Scientist: The target is a Schlafen AlbA-2 domain-containing protein from Algoriphagus: MYSEKIIQEFVNKLIKEKEGKCLDFKQKITSKSKIAKTISALANTEGGYLVIGISDQKKIIGIDPDEEAFMIESANEEYCTPKASIYMEEVKFLDKVESENPVLIEKTILLVKIEKSILEKIYCKQPNGELKAFHRVNDKTLAY

The starting binder is a nanobody, numbered sequentially along its chain: EVQLVESGGGLVQAGGSLRLSCVASGIIFRDAENAWYRQPPGNERDWVATIDPEEITYADSVKGRFTVSRDNAKNTLYLQMNSLEPEDTATYYCWDDFKSIWGQGTLVTVSS

This is the structural model for those sequences.
Amino acid sequence: MYSEKIIQEFVNKLIKEKEGKCLDFKQKITSKSKIAKTISALANTEGGYLVIGISDQKKIIGIDPDEEAFMIESANEEYCTPKASIYMEEVKFLDKVESENPVLIEKTILLVKIEKSILEKIYCKQPNGELKAFHRVNDKTLAY
Amino acid sequence: EVQLVESGGGLVQAGGSLRLSCVASGIIFRDAENAWYRQPPGNERDWVATIDPEEITYADSVKGRFTVSRDNAKNTLYLQMNSLEPEDTATYYCWDDFKSIWGQGTLVTVSS
Repeated sequence: MYSEKIIQEFVNKLIKEKEGKCLDFKQKITSKSKIAKTISALANTEGGYLVIGISDQKKIIGIDPDEEAFMIESANEEYCTPKASIYMEEVKFLDKVESENPVLIEKTILLVKIEKSILEKIYCKQPNGELKAFHRVNDKTLAY
Repeated sequence: EVQLVESGGGLVQAGGSLRLSCVASGIIFRDAENAWYRQPPGNERDWVATIDPEEITYADSVKGRFTVSRDNAKNTLYLQMNSLEPEDTATYYCWDDFKSIWGQGTLVTVSS
């Protein structure tokens, strides 16, 4: 990703796509252990993207990028073994609020790229201490 | 300062009930994952139950007897423990996933 405009255009294209083997949308991260399963599944299947800050209606709603990045990094560090190869980019958008006095509001999303794991499966630590690997089947994250 | 403070532990006879509470201060429980763990005397800490916005899950040993709940308005996590057995004797700990912190623990002793 080289410029903010290029990254913004890429995100806009992703938003038009359906979730699937290589693409997942989240409003925000609510559980480190659960997002670790998604990280594992994407890495174990084809690699892909997590886009955080997108509503169920595919609208850019914005998030705190530092907070969400911390959740992703912590999930990978604490729950994935081996750790997945992850890259993250903050992407900013201007949203115009229509009213008598239109106002531009900056909304930030987090674009997370997860590389396909070639040499070994990425396992997730379960609450009982077991390790499980996950994969994508369409838009779902399932254990092997 | 961020703290989780458990309360409600004590001595109870087998078959009895207790309700544990965990109050957070310095943070607001996010709509994220919280959990209860327990450490029996001389043993490792074992997972008991997890709650998040999508689901509630329990360890097999407590399923049907324990109920976890959360009141975000009171910033409190609960564990209702029914049909207690001596094997439930442990120090019970509250866990917050967002900050990766533990509470201090509250001791539950179940006598036969």

What is the site like?

Colleague: It includes the target's K28 to S31 loop, helical residues K32, K34, E67, F70, M71, E78 and Y79, and loop residues P127 and N128. Every structure and outcome here is computed, with no laboratory measurement behind it.

Scientist: Is the binder mutation D97E, in CDR3, predicted to improve on the start?

Colleague: No, it is a step backward. The acid gets longer, but neither design has a reliable pose, so contacts cannot explain the loss.

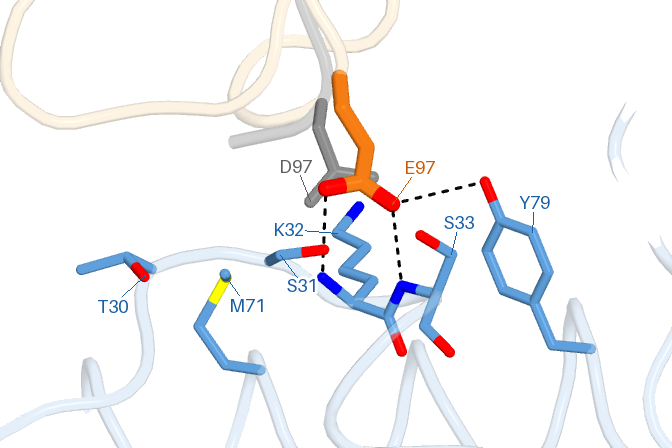
D97E near target K32 and Y79, with the old side chain gray, the new one orange and target residues blue. Only one of the repeated predictions is pictured each time, with dashes for its possible hydrogen bonds; the description keeps to bonds found in a majority of the models.

Scientist: Does R30D, in CDR1, tighten predicted binding?

Colleague: No, it is about as tight. The charge reverses, but the placement stays uncertain.

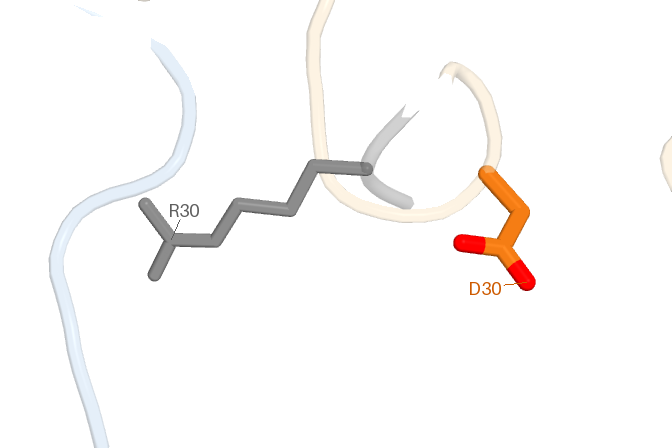
R30D, with the old binder laid onto the new pose and no target residue close enough to draw.

Scientist: Does E33L+D52E+S100R gain or lose predicted affinity?

Colleague: It loses affinity. All three CDRs change, and without a dependable pose no single mutation can be blamed.

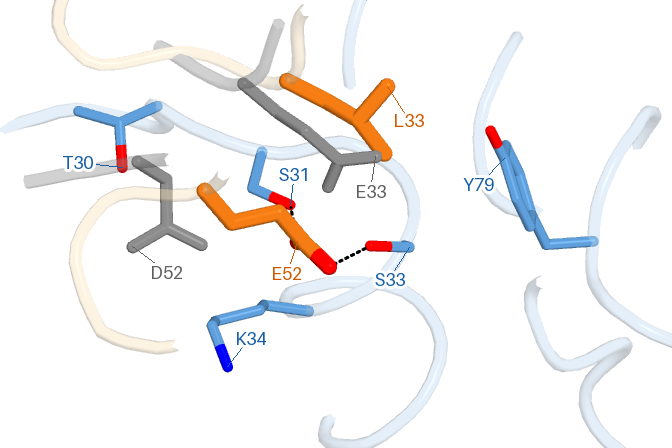
E33L and D52E near target T30, S31 and K34.

Scientist: Is D97S harmful or helpful?

Colleague: Harmful, in the prediction. The pose remains unresolved, but with both a longer acid and a small neutral residue faring worse, aspartate's combination of length and charge may matter.

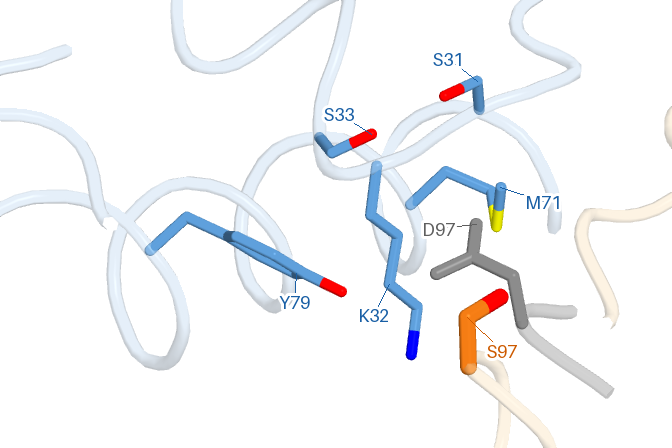
D97S near target K32, M71 and Y79.

Scientist: Would S100Y, in CDR3, be an improvement?

Colleague: No, it is a predicted setback. A small hydroxyl side chain becomes a bulky ring, with no trustworthy contacts to interpret.

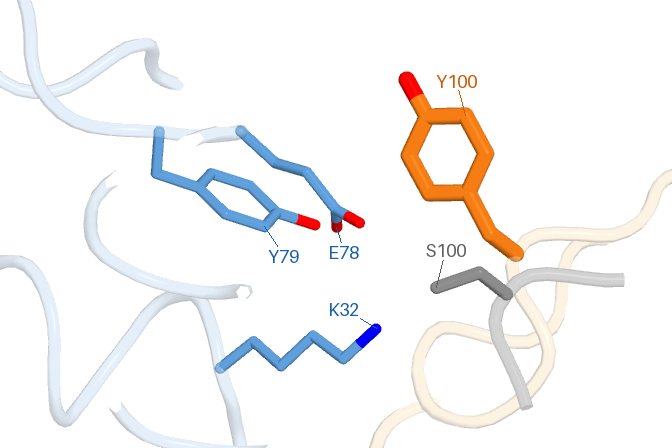
S100Y near target K32, E78 and Y79.

Scientist: Does E54Y+F98N bind more tightly?

Colleague: Less tightly, as modelled. CDR2 loses an acid and CDR3 a ring, but the uncertain placement leaves the cause open. The start remains the parent sequence.

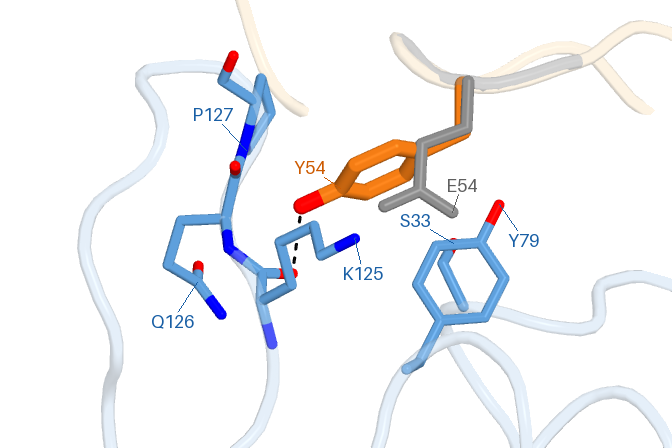
E54Y near target K125, Q126 and P127, with the old binder laid onto the new pose.

Scientist: What does F98H alone do to affinity?

Colleague: It gains predicted affinity and becomes the parent sequence. A credible pose emerges, with binder H98 packing against target E67 and M71 and hydrogen bonding to E67. A polar ring plausibly suits this meeting of an acid and a greasy side chain.

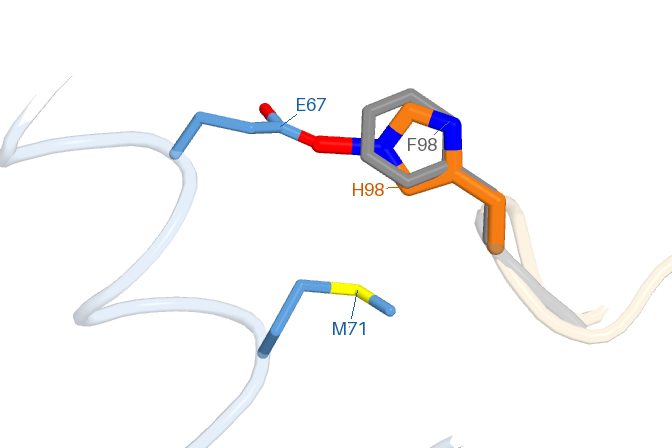
F98H near target E67 and M71.

Scientist: Does D31K+D97E help or harm that complex?

Colleague: It is predicted to harm it. In the parent, binder D31 forms a salt bridge with target K28, while D97 packs against target K32 and hydrogen bonds to it and Y79. The variant has no reliable pose. D97E already fares badly alone, so it is a suspect, though the charge reversal could contribute.

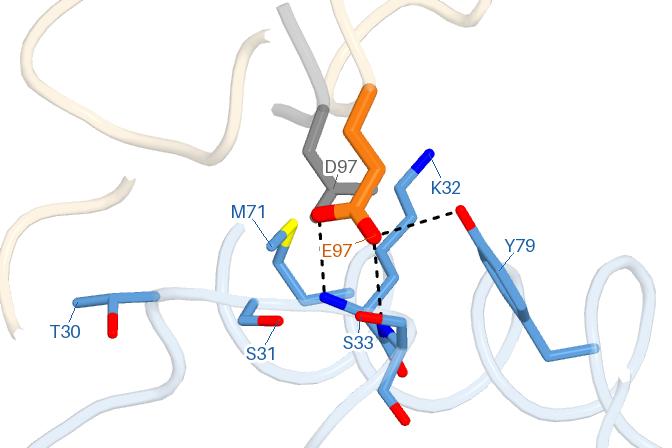
D97E near target S31, K32 and Y79.

Scientist: Is R30S+A32H+H98Y expected to beat the parent sequence?

Colleague: Yes, and all three carry forward. Binder A32 only grazes target T30, whereas H32 packs against T30 and M71 and hydrogen bonds to E67. Y98 gives up the E67 bond, packs against target F70 and M71, and bonds through its backbone to K32. Position 30 has no lasting contact either way. The rings seem to divide the polar and hydrophobic work, though this round cannot apportion credit.

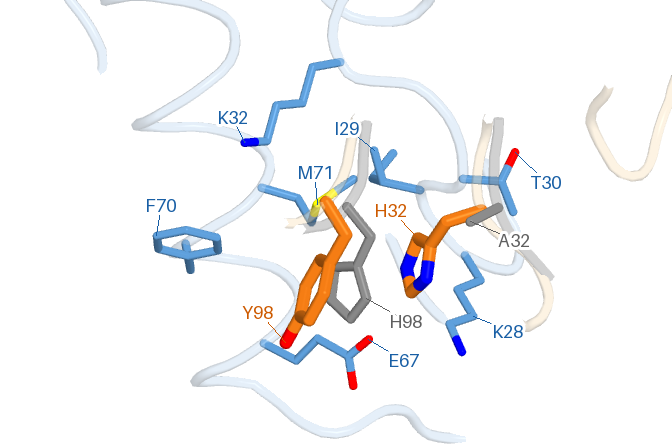
H98Y and A32H near target T30, K32, E67, F70 and M71.

Scientist: Does D31Q+W95S+S100Y tighten binding?

Colleague: No, predicted binding is far weaker. In the parent, D31 and CDR3's W95 only brush target T30 and Y79 respectively, but S100 hydrogen bonds to target K32 and E78. The pose now becomes unreliable. Tyrosine may not fit serine's place, although losing the large tryptophan could also unsettle the loop.

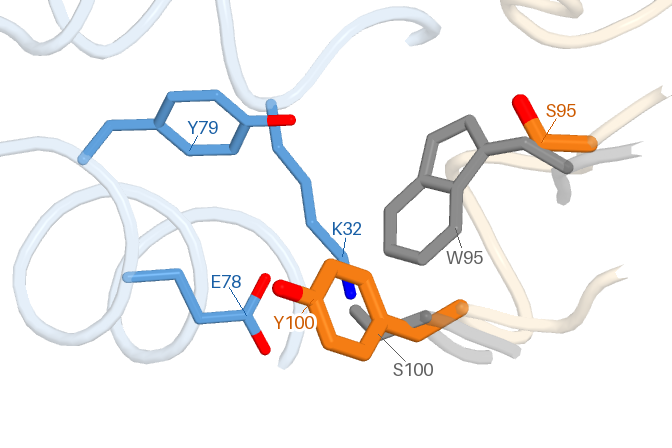
S100Y and W95S near target K32, E78 and Y79.

Scientist: Does reverting with Y98H gain or lose affinity?

Colleague: It loses a great deal of predicted affinity. Y98's packing against target F70 and M71 gives way to an uncertain pose. Histidine helps in the earlier setting, but with binder H32 now bonding to E67, a larger, more hydrophobic ring seems preferable.

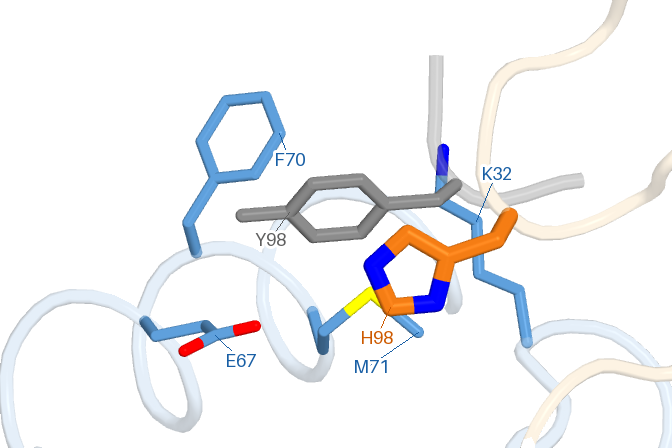
Y98H near target K32, E67, F70 and M71.

Scientist: Is E33A, in CDR1, harmful or helpful?

Colleague: Helpful, by prediction, and it is kept. Alanine gives up hydrogen bonds to target S31 and S33, yet retains the backbone-to-backbone bond with T30 and packing against S31. Elsewhere, binder D31 gains packing against target K28, and E55 loses packing against K34. The contacts do not clearly explain the gain. Perhaps the glutamate's bonds fail to repay the cost of stripping water from its charge.

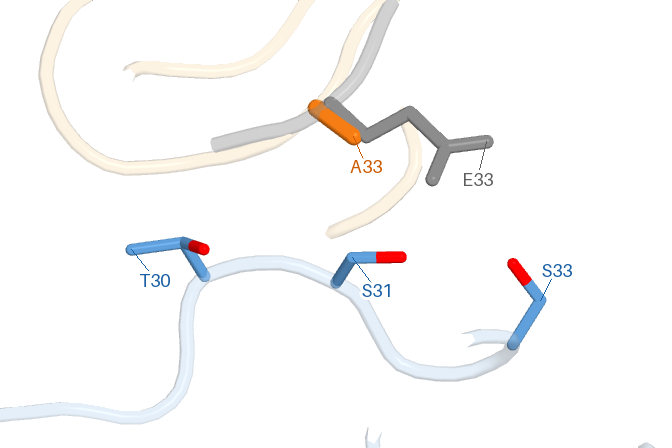
E33A near target T30, S31 and S33.

Scientist: Does P53N+D97R improve on this parent?

Colleague: No, it is a large predicted step backward. CDR2's P53 rests against target T30 and D97 engages target K32, but the variant has no dependable placement. A long positive side chain beside that lysine may be unfavorable, though losing proline's rigidity could matter too.

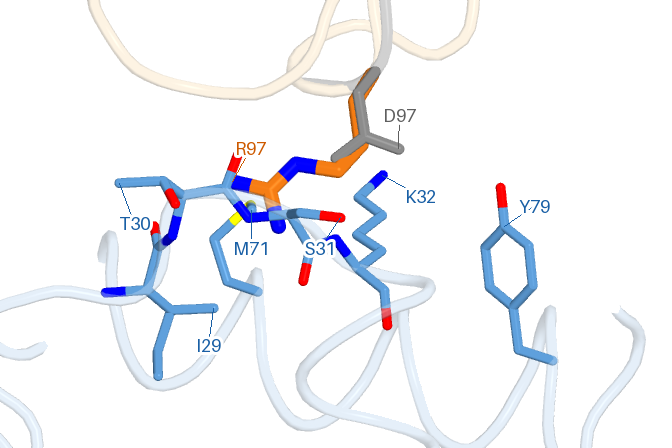
D97R near target T30, K32 and Y79, with the variant laid onto the earlier design's pose.

Scientist: Does D31K+I56T bind more tightly?

Colleague: Yes, as modelled, and it becomes the parent sequence. Binder D31 packs against target K28, whereas K31 only skims K28, T30 and E67. CDR2 position 56 makes no persistent contact before or after. These contacts explain little, but an acid at 31 appears dispensable here.

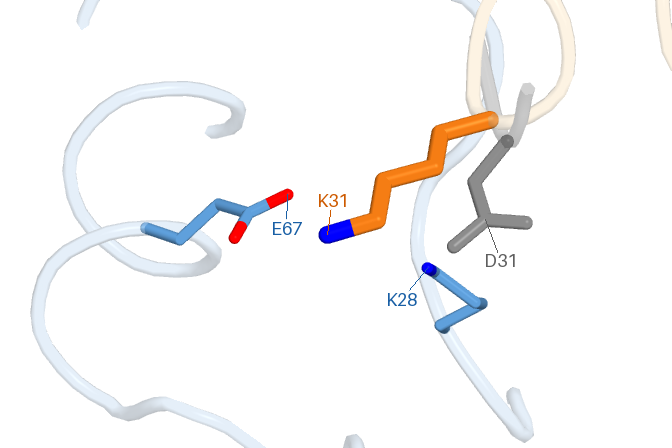
D31K near target K28 and E67.

Scientist: Does A33P+D97P+Y98I gain or lose affinity?

Colleague: Predicted affinity falls sharply. The binder moves, trading its bonds to target T30 and K32 for packing against T81, P82, Y123 and L131. Proline has no backbone NH to donate and isoleucine has no ring, so several anchors may fail together.

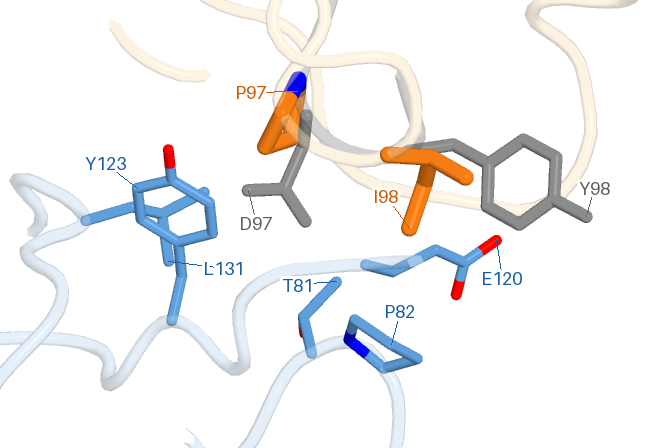
D97P and Y98I near target T81, P82, Y123 and L131, with the old binder laid onto the new pose.

Scientist: Is Y98F harmful or helpful?

Colleague: Neither; it is predicted to be roughly neutral, so tyrosine stays. Phenylalanine keeps the backbone bond to target K32 and packing against E67, F70 and M71, while binder K31 gains a salt bridge to E67. The hydroxyl seems unnecessary. The start also has F98 without a reliable pose, so the ring apparently needs suitable neighbors.

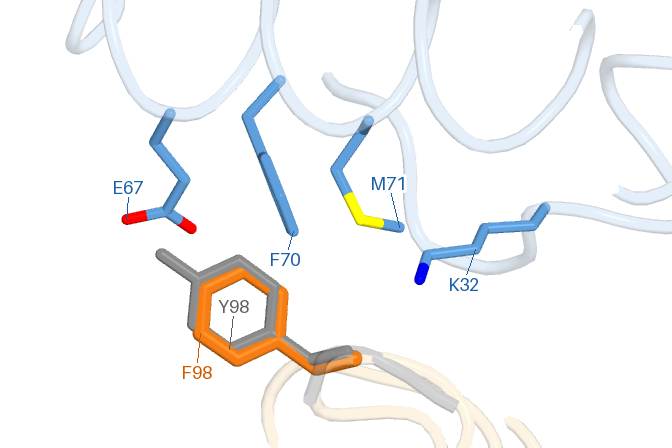
Y98F near target K32, E67, F70 and M71.

Scientist: Which design comes out best?

Colleague: The one carrying R30S+D31K+A32H+E33A+I56T+F98Y: EVQLVESGGGLVQAGGSLRLSCVASGIIFSKHANAWYRQPPGNERDWVATIDPEETTYADSVKGRFTVSRDNAKNTLYLQMNSLEPEDTATYYCWDDYKSIWGQGTLVTVSS

It is predicted to be far better than the start, with moderate confidence in its interface.

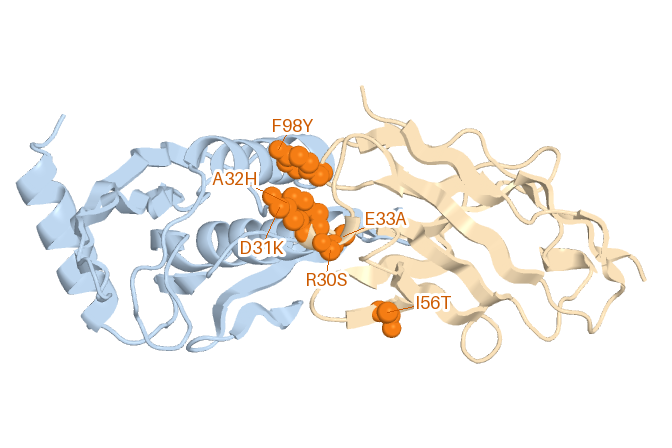
The final complex, with the target pale blue, the binder pale orange and side chains that differ from the start as orange spheres.

Scientist: What does this target want from a binder?

Colleague: The predictions favor tyrosine or phenylalanine at binder position 98, against target F70 and M71, with H32 bonding to target E67. They favor aspartate at 97 and serine at 100 around target K32, and alanine over glutamate at 33, whose backbone pairs with target T30.

Binder D52, E54 and E55 form salt bridges with target K34, P53 packs against T30, and framework W47 against P127, though none is tested alone.

The predictions argue against replacing D97, adding bulk at 100, or returning to histidine at 98 once H32 is present. Prolines at the backbone anchors also look risky, although that evidence comes from a combined change.